The target is a flavin reductase family protein from Streptomyces. Its binding site here is a stretch of beta strand and a neighbouring helix, with loops at the margins.

Target sequence: MTFHPMPRGGVVGEVSRDGLAEPISGDGLAESTIVSDRFHRFMRTWATGITVVTTRRAERLFGCTVTAFASVSLRPALLLVSLGRGSRTLAAVQEQGVFAVNVLSEDAAALADRFATMPGDRFATVPHRLVEGVPVLEEAMATAVCRVHSAVPVADHMLVLGHPVEYGDFRESRPLLRFDGRTTTARSLSSP

The binder is a 123-residue nanobody, which starts as: EVQLVESGGGLVKPGGSLRLSCAASGFTVSTYAMAWFRQAPGKEREFVSAIVGEGFTLYARSVKGRFTISRDNAKNSLYLQMNSLRAEDTAVYYCAANSNGQVSIESSNYQYWGQGTLVTVSS

Here is the predicted structure of the unmutated complex.
């Protein structure tokens, strides 16, 4: 499973490609392929953790797997998530004004896939509890509940900054990672 | 020149409703981030609501469920529908905007401000 919220096909969307069949117009096809391939190749070198962003809208729970997550500032404490502008999770974040970031551990690859791809009720069978009115996943290795601080639309995404207002307990675990187009785990470097 | 002019303030009893308007000129409301802030006597200006893009909105916790922000692009105007008003909502209400497309709870993120319209909620 390859979840990548930032250019969700937005730069290329168009082209996940197999890169081989193209629109025809002079060399437009080749140029499109080259740009798409280089962007994807570049991004495959960047390792990230994997999170699930969760929230609530009225009585329904929403969540999606997000790798476009970053710390932005310490004073004030601000986190950033990038969410697709057509996302039901973004719409719920907007209405709720509060969301949780659930950092996934190495054993949660199935949970990451569920919140990236599953249609319907992603929370059925997933242990969670409400904190500040939004779901926090009990299987997460770390959680932060954030209030929306600011947001800016960029292309087909919304960059949302949140300030944490509650943290869950931290569990010691290796993180689930996204690297080289794959979901993987971290390991310690060998000691001399 | 960017200008924002608020209107619609007044005196209303608790539980009542008002609709504030903000007429914008010098830019298109749909291309900027737009917000409402308010300032009660002796208090700091505080965030009320904001809107950007295709209708992404934010609300302060104290007004959520009672206030609704909206835009009318044809009239180039921003609105705040205020329902279930309480004495604590008494303040001067300001329309604010910025060209960078960022909505924020911090007033320092907004470049342009109107003159304000007074809302008084009193028996």
């Amino acid at each position: 499973m390859t979840f990548h919220p930032m250019p969700r096909g937005g730069v290329v969307g168009e082209v996940s490609r197999d890169g081989l069949a193209e629109p025809i117009s002079g060399d437009g096809l080749a140029e499109s392929t080259i740009v798409s391939d280089r962007f994807h190749r570049f991004m495959r070198t960047w390792a990230t953790g994997i999170t699930v962003v969760t929230t609530r809208r009225a009585e329904r729970l929403f969540g999606c797997t997000v790798t476009a997550f970053a710390s932005v500032s310490l004073r004030p404490a601000l986190l950033l998530v990038s969410l697709g502008r057509g996302s039901r999770t973004l719409a719920a974040v907007q209405e709720q004004g509060v969301f949780a970031v659930n950092v996934l551990s190495e054993d949660a690859a199935a949970l990451a896939d569920r919140f990236a791809t599953m249609p319907g009720d992603r929370f059925a069978t997933v242990p969670h509890r409400l904190v500040e009115g939004v779901p926090v996943l009990e299987e997460a290795m770390a959680t932060a509940v954030c209030r929306v601080h600011s947001a800016v639309p960029v292309a087909d995404h919304m960059l949302v900054l949140g300030h944490p207002v509650e943290y869950g307990d931290f569990r010691e675990s290796r993180p689930l990672l996204r690297f080289d187009g794959r979901t993987t785990t971290a390991r310690s470097l060998s000691s001399p | 020149e960017v200008q924002l002019v608020e209107s619609g303030g007044g005196l209303v009893k608790p539980g009542g409703s008002l609709r504030l308007s903000c007429a914008a000129s010098g830019f298109t409301v749909s291309t900027y981030a737009m917000a409402w802030f308010r300032q009660a006597p002796g208090k700091e200006r505080e965030f009320v609501s904001a809107i950007v893009g295709e209708g992404f909105t934010l609300y302060a916790r104290s007004v959520k469920g009672r206030f609704t922000i909206s835009r009318d692009n044809a009239k180039n105007s921003l609105y705040l529908q205020m329902n279930s008003l309480r004495a604590e909502d008494t303040a001067v209400y300001y329309c604010a905007a910025n060209s960078n497309g960022q909505v924020s709870i911090e007033s320092s993120n907004y470049q342009y401000w109107g003159q304000g319209t007074l809302v008084t909620v009193s028996s």

All structures and outcomes described here are model predictions, and none is an experimental measurement. Residues are numbered sequentially along each chain, not by an antibody scheme.

At the start, the nanobody's CDR3 runs along the target strand, with binder Val103 and Ile105 making backbone hydrogen bonds to target Ala151 and His149. CDR2 reaches across that strand to the helix around target Gln94. Each variant is built on the baseline, meaning the best design so far.

## Variant 1: positions 56 and 58

CDR2 takes aspartate in place of Phe56 and glutamate in place of Leu58. The phenylalanine lies against target Leu90, Gln94, Ala151 and Met158, and the leucine against target Val148. Honestly, this mutant looks like a large step backward in predicted binding. It has no reliable docked arrangement, probably because two acids are costly to bury against a mostly nonpolar surface.

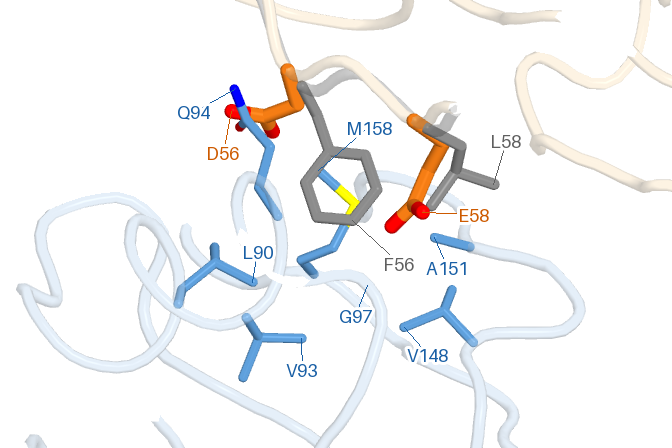
Asp56 and Glu58 laid onto the baseline pose near target Leu90, Gln94, Val148 and Met158, with old side chains gray, new ones orange and target residues blue. These views use one predicted model apiece and draw its polar contacts as dashes; the description keeps to bonds found in a majority of the models.

## Variant 2: positions 53 and 58

The mutations, both in CDR2, are leucine in place of Gly53, which grazes target Pro153, and methionine in place of Leu58, which rests on target Val148. This variant is expected to bind more strongly, and it becomes the baseline. Binder Leu53 now lies against target Arg85 and Pro153, while Met58 keeps its predecessor's contact. The added packing at 53 is a plausible cause, though neither mutation is tested alone.

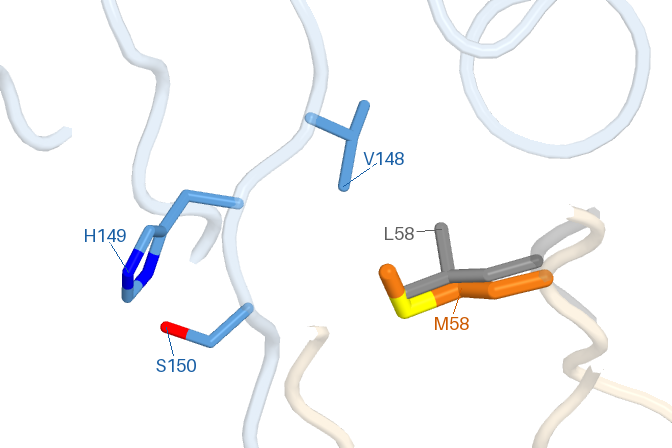
Methionine in place of Leu58, beside target Val148, His149 and Ser150.

## Variant 3: positions 102 and 106

CDR3 takes phenylalanine in place of Gln102 and tyrosine in place of Glu106. The glutamine hydrogen-bonds to target Ser150 and touches Val152, and the glutamate hydrogen-bonds to target His149. Grafting the pair onto the baseline greatly loosens its predicted grip. No dependable pose emerges. Lost hydrogen bonds or the bulk of either ring could be responsible.

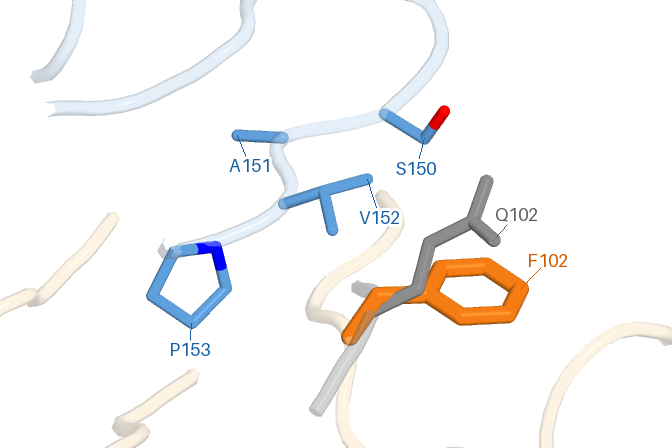
Phenylalanine in place of Gln102, with target Ser150 through Pro153.

## Variant 4: positions 55 and 56

Here CDR2 has histidine in place of Gly55, whose backbone hydrogen-bonds to target Gln94, and threonine in place of Phe56, whose ring spans the target's helix and strand. Versus the baseline, this variant is predicted to bind far worse. Its placement on the target is uncertain. Threonine is probably too small to stand in for the ring, although the histidine may contribute.

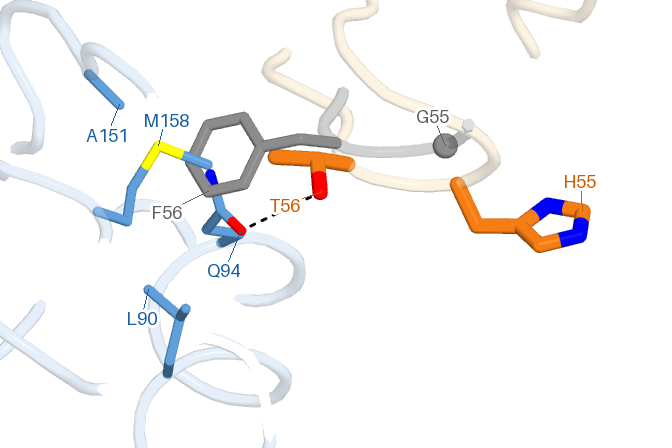
Binder His55 and Thr56 with target Leu90, Gln94, Ala151 and Met158.

## Variant 5: positions 55 and 56

Histidine in place of Gly55 now comes with aspartate in place of Phe56, altering the same two neighbours of target Gln94. The variant shows sharply reduced binding in the prediction. Again there is no settled pose. A short, charged side chain seems a poor match for target Leu90 and Met158, but its effect cannot be separated from the histidine's.

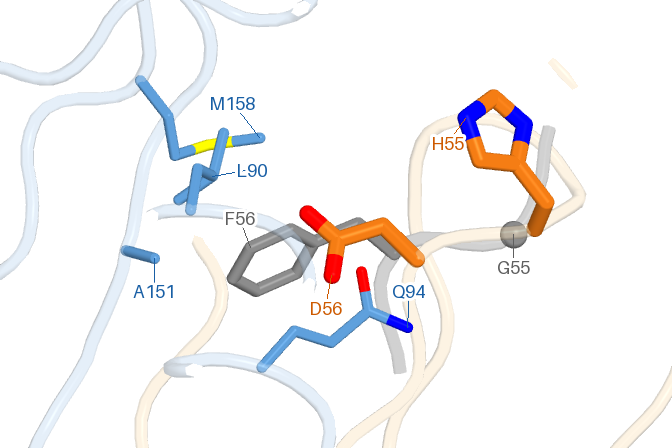
Binder His55 and Asp56 laid onto the baseline pose, with target Leu90, Gln94, Ala151 and Met158.

## Variant 6: positions 102 and 106

CDR3 receives isoleucine in place of Gln102 and asparagine in place of Glu106, replacing the hydrogen-bond partners of target Ser150 and His149. Frankly, the modelled mutant looks like a long step backward. It cannot be placed with confidence. Asparagine may be too short to reach the target histidine, or the branched isoleucine may sit awkwardly in the loop.

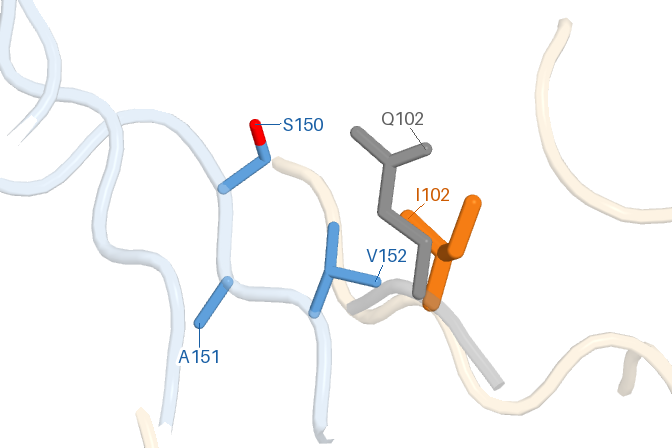
Isoleucine in place of Gln102, with target Ser150, Ala151 and Val152.

## Variant 7: position 56

The only mutation is arginine in place of Phe56, the CDR2 ring touching target Leu90, Gln94, Ala151 and Met158. This variant is expected to show far weaker binding than the baseline. No convincing complex forms, and this time position 56 alone is responsible. Arginine has ample size, so the patch likely needs nonpolar character as well as bulk.

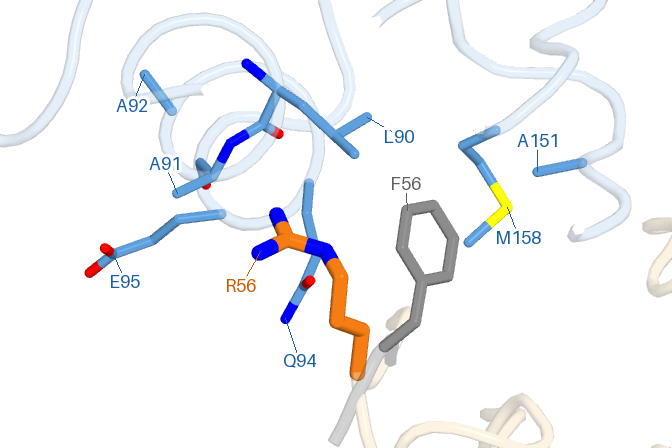
Arginine in place of Phe56, laid onto the baseline pose near target Leu90, Gln94, Glu95 and Met158.

## Variant 8: positions 103 and 105

CDR3 takes tryptophan in place of Val103 and leucine in place of Ile105, the residues paired by backbone with target Ala151 and His149. Grafting these onto the baseline loosens its computed grip severely.

Both backbone bonds survive, and the tryptophan adds a hydrogen bond to target Gln94 and contact with Val148. However, the nanobody shifts. Binder Glu54 gains a salt bridge to target Arg85, and binder Phe56 reaches target Ala91 and Glu95, but binder Val52 and Leu53 lose their packing. The large indole probably displaces CDR2, at a cost the new contacts do not repay.

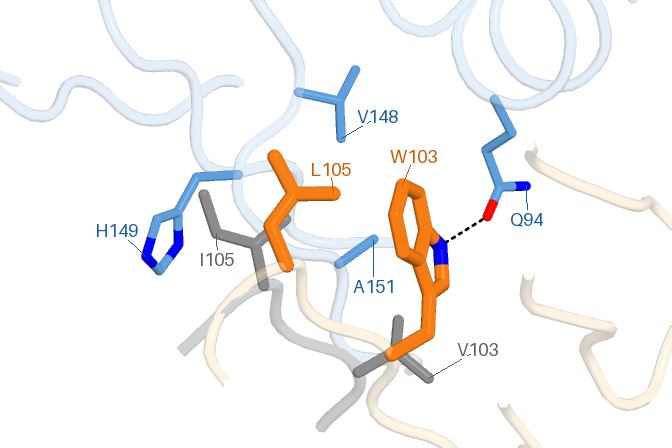
Binder Trp103 and Leu105 with target Gln94, Val148, His149 and Ala151.

## Variant 9: position 55

This variant has serine in place of Gly55, the CDR2 residue whose backbone hydrogen-bonds to target Gln94. Versus the baseline, it is predicted to bind better, and the serine is carried forward. The same bond remains and no new one appears, so the contacts do not explain the gain. Serine is less flexible than glycine and may steady the loop.

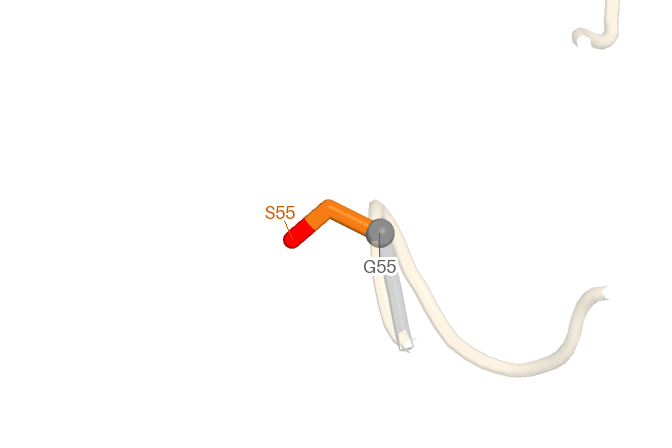
Serine in place of Gly55, with no target residue close enough to be drawn.

## Variant 10: positions 56 and 102

The mutations are tryptophan in place of Phe56, which bridges the target's helix and strand, and lysine in place of Gln102, which hydrogen-bonds to target Ser150. The variant shows improved binding in the model and becomes the baseline.

The tryptophan covers target Gln94, Ala151 and Met158, though not Leu90. The lysine lies along target Ser150 and Val152 without the hydrogen bond. Meanwhile, the backbone bond to target Gln94 passes from binder Ser55 to Thr57. The broader ring may fill its site better, but the credit belongs to the pair.

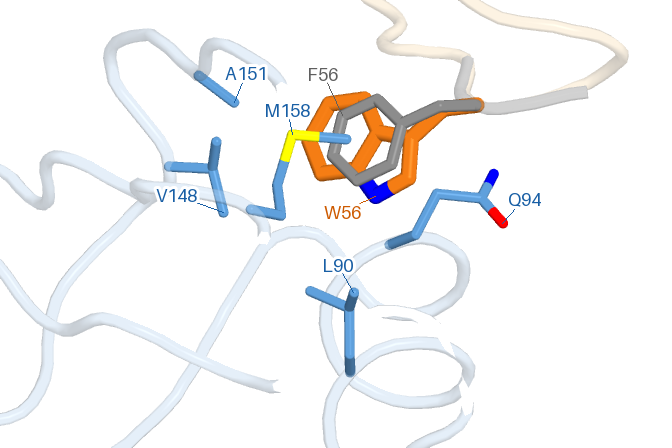
Tryptophan in place of Phe56, among target Leu90, Gln94, Val148, Ala151 and Met158.

## Variant 11: positions 101 and 103

CDR3 takes threonine in place of Gly101, which only brushes target Ala151 through Pro153, and isoleucine in place of Val103, which sits on target Ala151. Honestly, the prediction makes this mutant look like a step backward. The threonine reaches target Pro153, the isoleucine keeps the valine's contacts, and binder Trp56 gains target Leu90, but binder Lys102 leaves target Ser150. The extra bulk may disturb how CDR3 lies along the strand.

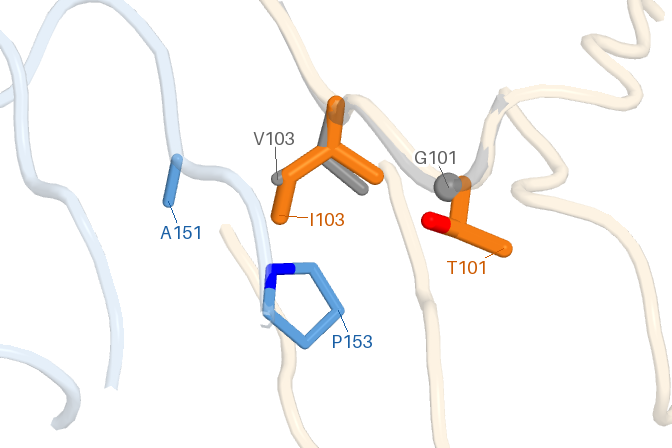
Binder Thr101 and Ile103 with target Ala151 and Pro153.

## Variant 12: positions 52 and 101

This variant combines methionine in place of Val52, which rests on target Pro153, with leucine in place of Gly101, which skims the same proline. It is expected to bind on par with the baseline, and neither mutation is kept. Both new side chains meet the proline, and the methionine also reaches target Ala151 and Met158. Binder Leu53 loses target Arg85 and binder Lys102 loses target Ser150, so gains and losses may cancel.

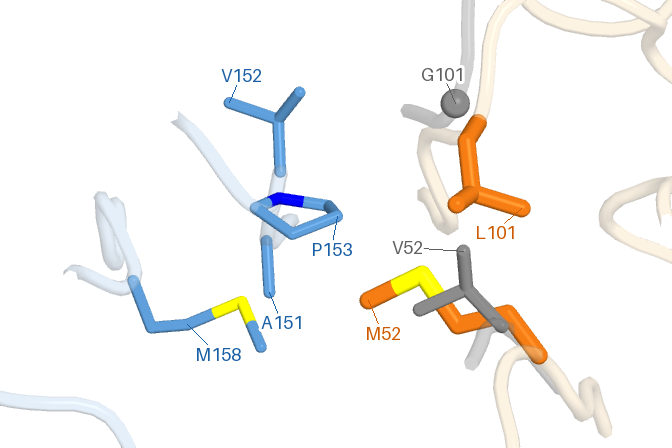
Binder Met52 and Leu101 with target Ala151, Val152, Pro153 and Met158.

## Variant 13: positions 101 and 103

Leucine in place of Gly101, near target Pro153, is now paired with leucine in place of Val103, on target Ala151. Grafting both onto the baseline greatly weakens its modelled grip. Binder Leu101 touches the proline, while Leu103 keeps the backbone bond but no longer packs against the alanine. Contacts with target Arg85 and Ser150 also go. Since Leu101 is tolerated in variant 12, leucine's shape at 103 is the likelier problem.

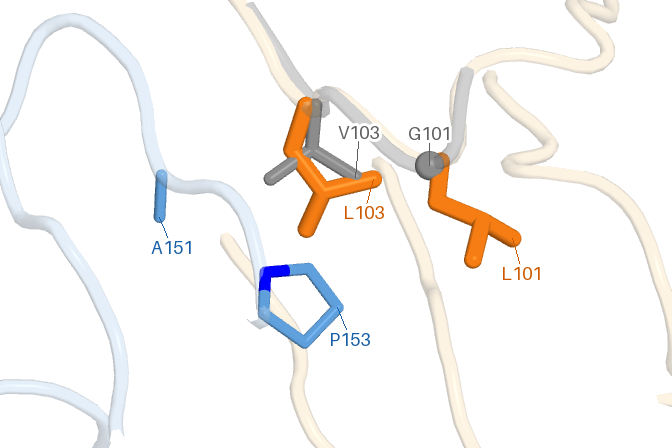
Binder Leu101 and Leu103 with target Ala151 and Pro153.

## Variant 14: positions 102 and 104

CDR3 receives histidine in place of both Lys102, which lies on target Ser150 and Val152, and Ser104, which hardly meets target His149 and Ser150. The variant shows much reduced binding in the computation. Binder His102 hydrogen-bonds to target Ser150, and binder His104 settles against target His149 and Ser150, but binder Glu106 loses its hold on that histidine. The ring at 104 may crowd out a more valuable partner.

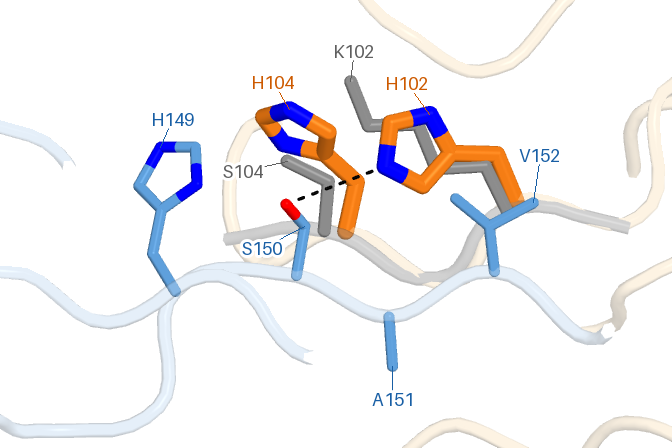
Binder His102 and His104 with target His149 through Val152.

## Variant 15: positions 100 and 103

The CDR3 mutations are isoleucine in place of Asn100, which grazes target Val152, and phenylalanine in place of Val103, the partner of target Ala151. This variant shows a steep fall in predicted binding. The isoleucine finds no lasting contact. The phenylalanine keeps the backbone bond but lies over target Val148, His149 and Ser150, while binder Thr57 and Lys64 lose hydrogen bonds to target Gln94 and Gln96. A ring at 103 seems again to unsettle other parts of the interface.

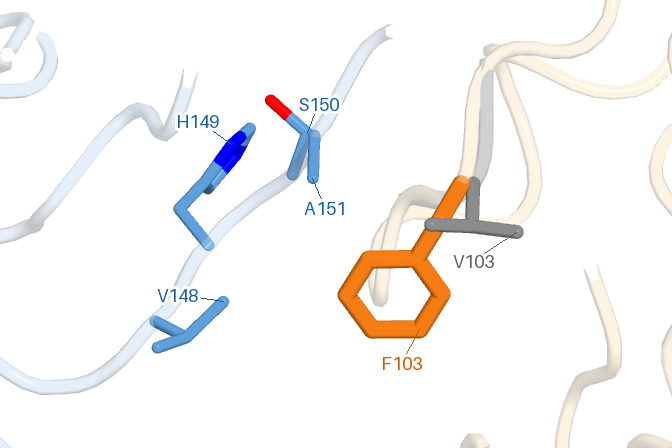
Phenylalanine in place of Val103, with target Val148 through Ala151.

## Variant 16: position 102

The single mutation is leucine in place of Lys102, which lies along target Ser150 and Val152. Honestly, the modelled mutant looks like a wash, and the lysine stays. Leucine makes only glancing contact with the strand, which suggests that neither the lysine's charge nor its packing is essential.

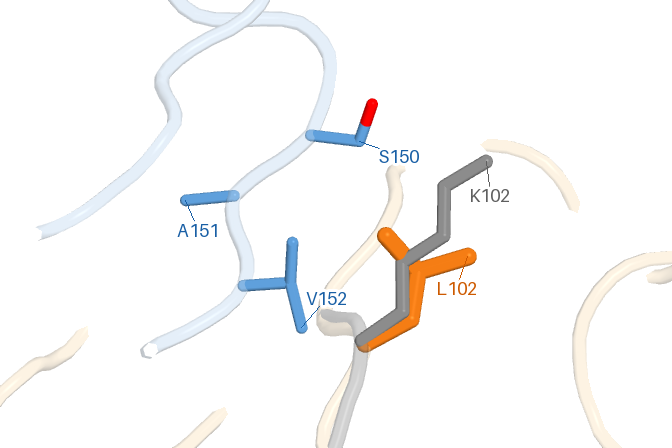
Leucine in place of Lys102, with target Ser150, Ala151 and Val152.

## Variant 17: positions 56 and 105

This variant has serine in place of Trp56, which covers target Gln94, Ala151 and Met158, and glutamine in place of Ile105, which pairs with and rests on target His149. It is expected to bind far more weakly than the baseline. No trustworthy pose results. Losing the ring would fit the earlier results at 56, though the glutamine may add to the damage.

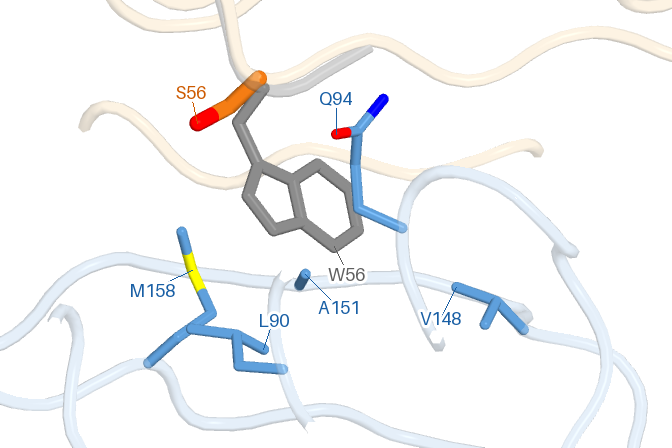
Serine in place of Trp56, laid onto the baseline pose near target Leu90, Gln94, Ala151 and Met158.

## The resulting design

The best design is variant 10, which carries Leu53, Ser55, Trp56, Met58 and Lys102. It is predicted to bind far better than the start, with a confidently modelled interface.

Final sequence: EVQLVESGGGLVKPGGSLRLSCAASGFTVSTYAMAWFRQAPGKEREFVSAIVLESWTMYARSVKGRFTISRDNAKNSLYLQMNSLRAEDTAVYYCAANSNGKVSIESSNYQYWGQGTLVTVSS

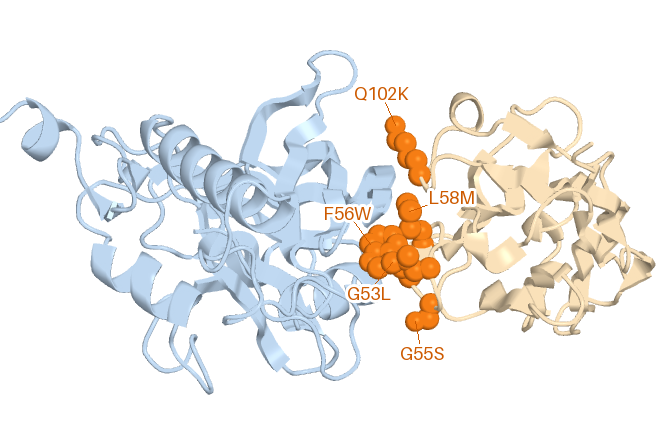
The whole final complex, with the target pale blue, the binder pale orange and side chains that differ from the start as orange spheres.

## What this target wants

The predictions favor an aromatic ring at binder position 56, between target Gln94, Ala151 and Met158. Every variant with a charged or small polar residue there loses its pose, although only arginine is tested alone. Nearby, they favor serine at 55 and the nonpolar pair of leucine at 53 and methionine at 58, with binder Thr57 and Lys64 hydrogen-bonding to the target helix.

In CDR3, they favor backbone pairing with the target strand through a compact valine at 103 and isoleucine at 105, with glutamate at 106 bonded to target His149. Larger residues at 103, histidine at 104 and replacements at 106 are best avoided, though the evidence for each comes from double mutants. Position 102 accepts lysine or leucine, while extra bulk at 52 and 101 brings no net predicted gain. New contacts are worth little here if they pull either loop away from those it already makes.